# Reshaping a nanobody against a Nudix hydrolase domain protein

The target is a Nudix hydrolase domain-containing protein from Gammaproteobacteria.

Target sequence: MTEFSGCKLALILNGKLLVYKRDFSDSIPFSGMYDLPGGGREGEESPVECVLRELEEEFGLQVSEERLSYCEKYALSSGSYGYFYAAKICEEELNMISFGNEGVSWQMMSIHDYLSKTDSIPHLKERIHKYLERAL

Starting nanobody, numbered sequentially along the chain: EVQLVESGGGLVQPGGSLRLSCAASGRTFSINVMGWFRQAPGQEREFVALIILDVNATDYSDSAKGRFTISRDNAKNTVYLQMNSLKPEDTGVYFCAAKRSIMSAELYWGQGTQVTVSS

Folding the sequences together gives this model.
Amino acid sequence: MTEFSGCKLALILNGKLLVYKRDFSDSIPFSGMYDLPGGGREGEESPVECVLRELEEEFGLQVSEERLSYCEKYALSSGSYGYFYAAKICEEELNMISFGNEGVSWQMMSIHDYLSKTDSIPHLKERIHKYLERAL
Amino acid sequence: EVQLVESGGGLVQPGGSLRLSCAASGRTFSINVMGWFRQAPGQEREFVALIILDVNATDYSDSAKGRFTISRDNAKNTVYLQMNSLKPEDTGVYFCAAKRSIMSAELYWGQGTQVTVSS
């Protein structure tokens, strides 16, 4: 049994991340900030099932498990755990995105820009730094 | 298994430029991360730059940012380090490193190429 509350996914092409801007609302955390695909656990799903379900729901993309090239389990401030994944995305998949109603907009943003922006979600910047650090 | 050969080192004046190359041979079809480290006399080997090949994601040490650029040749198993605005403190032996994936433990090393920056 795997204890976790949510998953996030870095989808990367040519040094750019698939990101989306969260809705502007006083009632949600990280309102208006740049987020990555992913979300909270539903039912008894595994971390991989969770992140791939969220990707399909939010972006209309069906991606198989073997596309995931990186996995990090990390502690959340809540005392629960999250899982952070990375995978390559291709141009054809970008053209097939069917963006849901979970945010304002999506874009491919360079990893450098995402890490430098004050309105990028801080704990996700930490995960991306770790991803790069683990590379070598 | 995998052999890495660096080239392009040499003597250069401060403010000058050098381009290092790292050619990989052997079982290279599985290599997905390549990068550069350097070692000054009496110092520990330190990270300079990396590239994750399938996604072209790069990272740099603080001392390299803005001056160095890592790149790859899609037609060959070769990565480059373009070093601009060189300073005496960049002097050292530059080593190419590679591994199969981010999650792999096994790291391959080249023999190194000397870079000397002196006035």

The nanobody gathers around the target's last helix and its terminal residue, L136. Binder residues V33, F37, L50 and K99 surround L136, while I52, D59, I102 and M103 lie against the helix. In CDR2, the second binding loop, V55 and N56 form hydrogen bonds with the target loop carrying N14.

Nothing here has been measured: all structures and effects on binding are computed predictions. Each design makes one replacement in the incumbent, the best design so far, and is compared with it.

## T58P

What does proline do in place of this CDR2 threonine?

Result: It is predicted to impair binding severely. T58 only grazes target L132, yet with proline the nanobody cannot be placed reliably. Proline restricts the backbone and removes an amide hydrogen, which may distort CDR2.

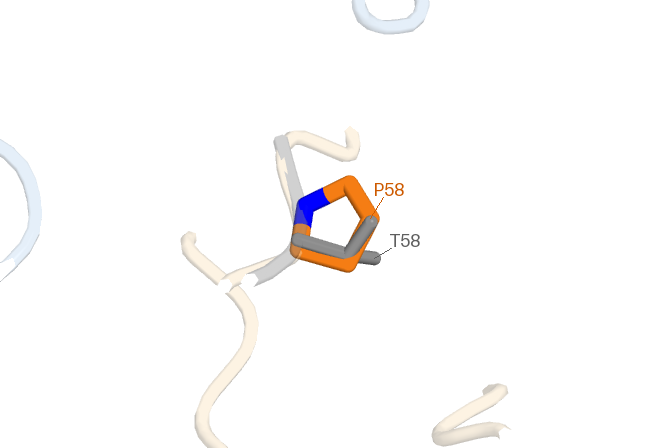
T58P, with the old side chain gray and the new one orange; target residues, blue in these close-ups, are too distant to appear here. The close-ups each come from a single predicted structure, whose polar contacts are dashed; the discussion ignores those that don't recur across predictions.

## V33M

How does a longer side chain fare in CDR1?

Result: Methionine is predicted to impair binding greatly. V33 rests against target A135 and L136, whereas the variant has no dependable bound arrangement. There may be too little room for the extra length.

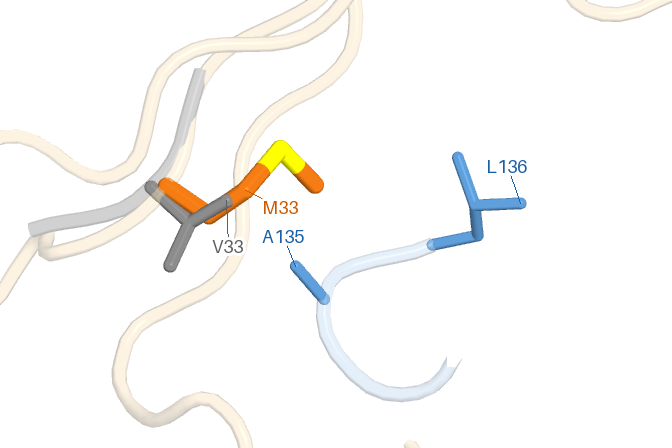
V33M beside target A135 and L136.

## S101G

What if this CDR3 serine loses its side chain?

Result: The replacement is predicted to improve binding, and this design becomes the incumbent. Neither residue keeps a steady contact with the target, so contacts do not explain the gain. Glycine may let the loop bend more comfortably.

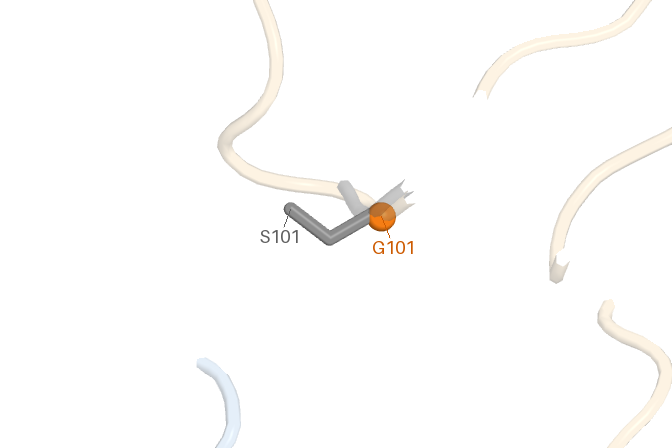
S101G, with no target residue near enough to draw.

## I102V

Does removing one carbon from the next CDR3 residue matter?

Result: Valine is predicted to improve binding and joins S101G in the incumbent. Like isoleucine, it nestles against target Y70, Y131, R134 and A135, although binder M103 stops leaning on R134. The smaller side chain may fit the same site more easily.

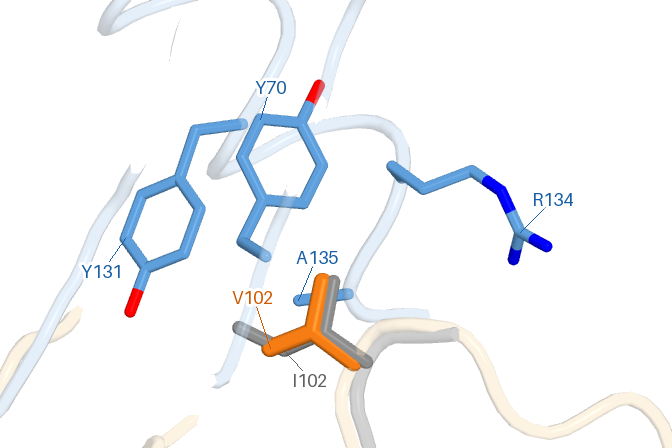
I102V among target Y70, Y131, R134 and A135.

## L107K

What comes of exchanging this CDR3 leucine for lysine?

Result: Predicted binding is essentially unchanged, so the incumbent stays. L107 brushes target L136, while lysine forms a hydrogen bond to that residue's backbone. Binder A97 also gains contact with L136, but binder V102 loses target R134, so the changes may cancel.

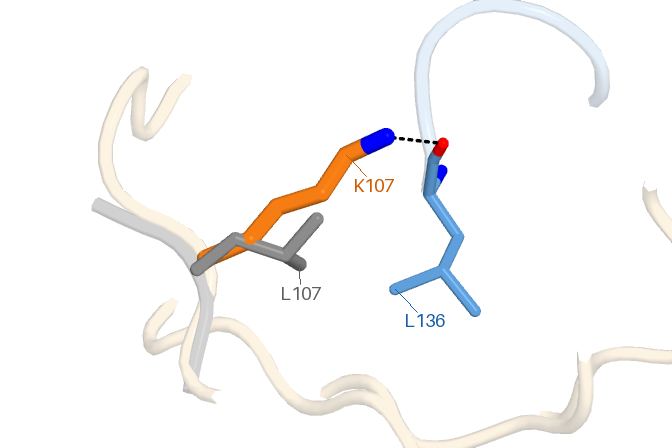
L107K next to target L136.

## M103Y

How does tyrosine compare with methionine in CDR3?

Result: It is predicted to impair binding sharply. M103 lies against target Y70, but the tyrosine design finds no convincing placement. A rigid ring may not fit where a flexible chain does.

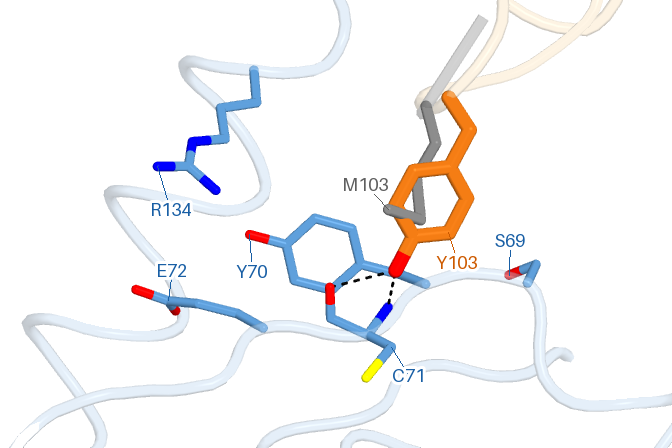
M103Y with target S69, Y70, C71, E72 and R134.

## S104F

What happens with phenylalanine one position further along CDR3?

Result: This design is predicted to impair binding heavily. S104 has no lasting target contact, and the variant's position on the target is uncertain. Contacts offer no explanation, though the bulky ring might disturb the loop's shape.

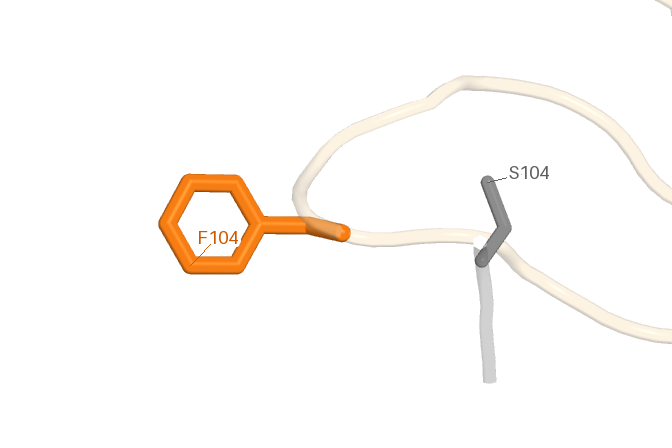
S104F laid onto the incumbent's pose, with no target residue close enough to show.

## V55F

What does a larger hydrophobic residue do at this CDR2 position?

Result: Phenylalanine is predicted to impair binding greatly. V55 sits against target I12 and K88, and its backbone forms hydrogen bonds with the backbone of target N14 and G15. No reliable complex emerges for the variant, perhaps because the ring pushes those backbones apart.

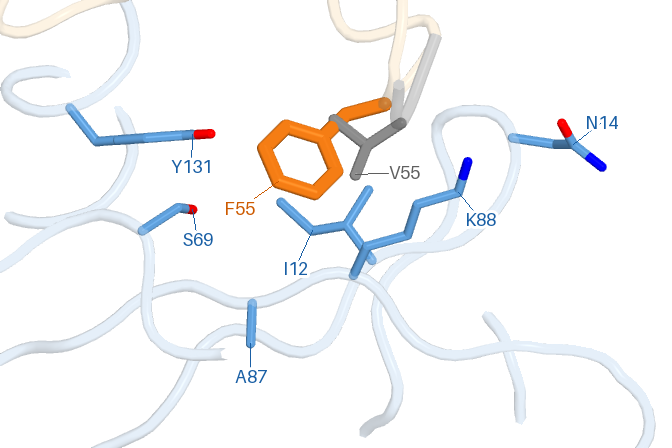
V55F with nearby target residues including I12, N14, K88 and Y131.

## D54G

What if the neighboring CDR2 aspartate becomes glycine?

Result: The change is predicted to impair binding severely. D54 makes only glancing contact with target K88, yet the glycine design has no clear binding position. Aspartate may supply a useful attraction to that lysine or help shape its own loop.

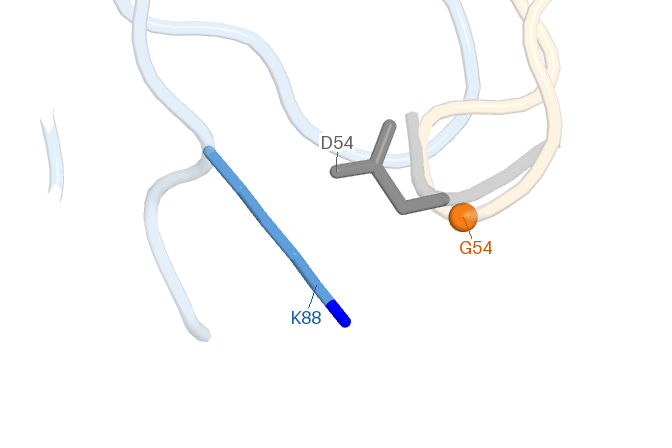
D54G laid onto the incumbent's pose, near target K88.

## V102T

How does threonine compare with the similarly shaped valine in CDR3?

Result: Threonine is predicted to impair binding substantially. V102 contacts target Y70, Y131, R134 and A135, while T102 keeps only A135. Since isoleucine also reaches the whole patch, the likely problem is a polar hydroxyl in a largely nonpolar site.

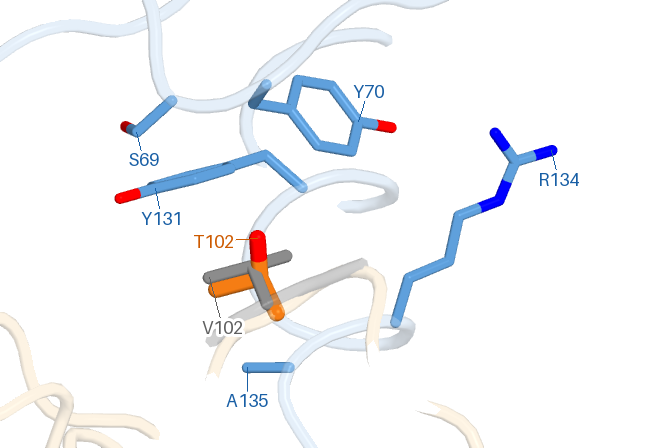
V102T among target S69, Y70, Y131, R134 and A135.

## L50I

Does it matter where this CDR2 side chain branches?

Result: Moving the branch is predicted to impair binding greatly. Both residues touch target A135 and L136, so the contacts do not account for the loss. Isoleucine branches nearer the backbone, which may strain the local fit.

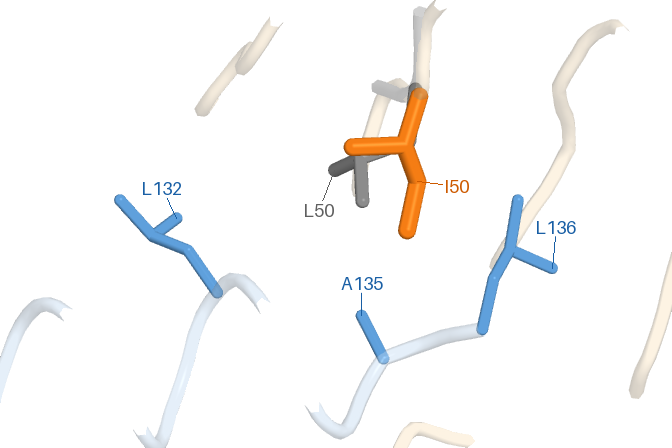
L50I beside target L132, A135 and L136.

## D54Y

What does tyrosine do in place of the CDR2 aspartate?

Result: It is predicted to impair binding severely. Where D54 skims target K88, the tyrosine design yields no trustworthy arrangement. Losses with both a tiny and a large replacement suggest that aspartate's charge or hydrogen bonding matters more than size.

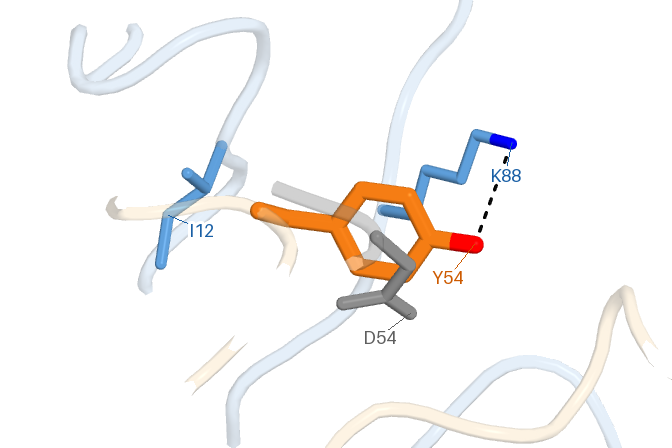
D54Y near target I12 and K88.

## A57V

What follows from enlarging this CDR2 alanine to valine?

Result: The replacement is predicted to improve binding and enters the incumbent alongside S101G and I102V. A57 scarcely reaches target G15 and I111, whereas valine settles against I12 and I111. That hydrophobic contact seems to outweigh binder V33 losing touch with target A135.

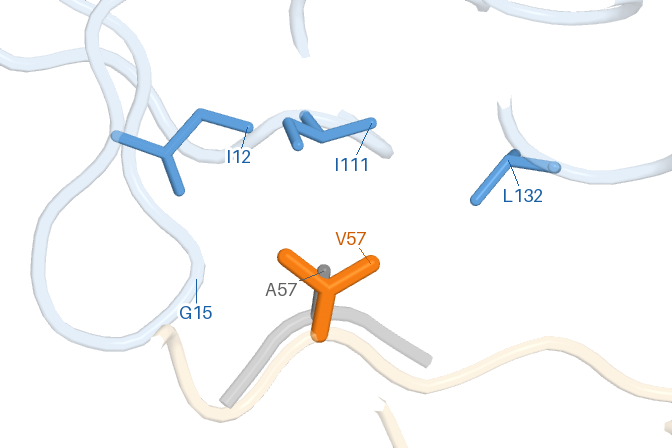
A57V with target I12, G15, I111 and L132.

## M34K

How does a positive charge fare at this CDR1 position?

Result: Lysine leaves predicted binding about the same and is not carried forward. Old and new residues alike only brush target L136, which may explain the indifference. Binder V33 regains target A135 without a clear benefit.

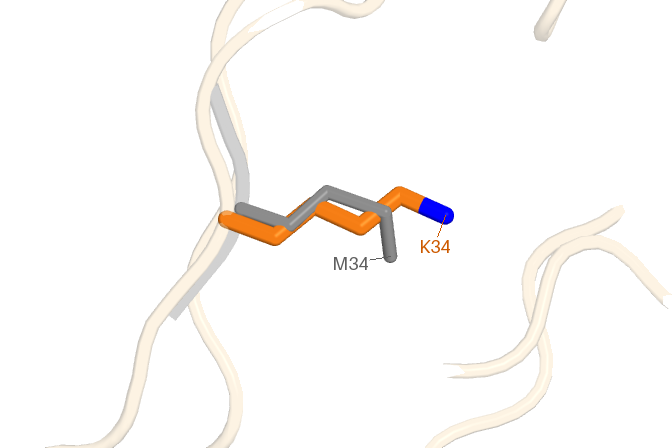
M34K, with no target residue within drawing range.

## K99W

What happens when this CDR3 lysine becomes tryptophan?

Result: Tryptophan is predicted to impair binding drastically. K99 lies along target A135 and L136 and forms hydrogen bonds to the backbone of R134 and A135, despite R134's nearby positive charge. The variant cannot be positioned with confidence. Removing the repulsion probably does not repay adding bulk and losing lysine's amino group.

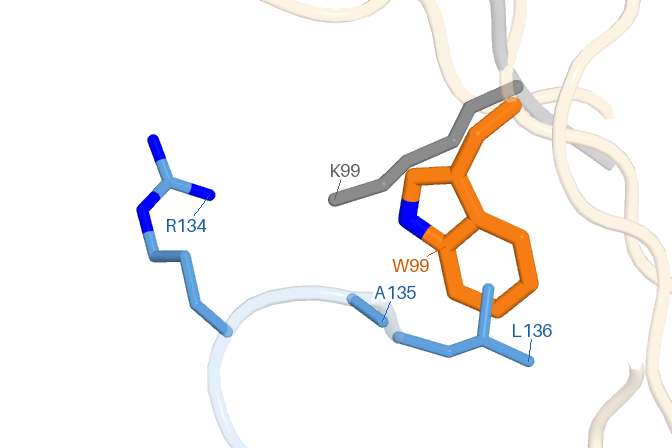
K99W laid onto the incumbent's pose, beside target R134, A135 and L136.

## The final design: S101G, I102V and A57V

The best design carries these three replacements, which together are predicted to improve binding greatly over the start. Its interface is modelled with confidence.

Final sequence: EVQLVESGGGLVQPGGSLRLSCAASGRTFSINVMGWFRQAPGQEREFVALIILDVNVTDYSDSAKGRFTISRDNAKNTVYLQMNSLKPEDTGVYFCAAKRGVMSAELYWGQGTQVTVSS

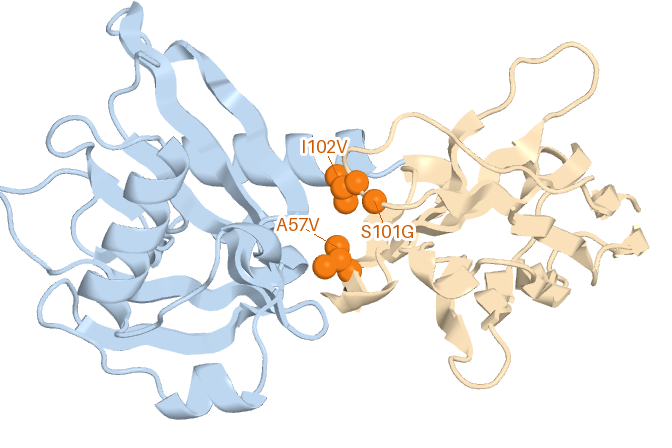
The final complex, with the target pale blue, the binder pale orange and the replaced side chains as orange spheres.

## What this target wants from a binder

The predictions favor a close hydrophobic fit around the target's C-terminal end, supplied by binder V33, F37, L50 and I52, with lysine at 99 donating hydrogen bonds to the target backbone. Position 102 does best with a compact nonpolar residue: valine leads isoleucine, and threonine falls far behind valine. Flexible M103 lies against target Y70 and, in the final model, uses its backbone to form a hydrogen bond with target R134.

Along CDR2, the predictions favor keeping aspartate at 54 and valine at 55, with valine at 57 to reach target I12 and I111. Binder N56 bonds to target N14 and binder D59 meets target L132, though alternatives at these positions, as at 37 and 52, are untested. In CDR3, glycine is preferred to serine at 101 despite making no steady contact.

The predictions argue against the aromatic replacements tried at 54, 55, 99, 103 and 104, as well as methionine at 33, isoleucine at 50, glycine at 54 and proline at 58. They favor small, position-specific adjustments in size that preserve the hydrogen bonds to the target's backbone.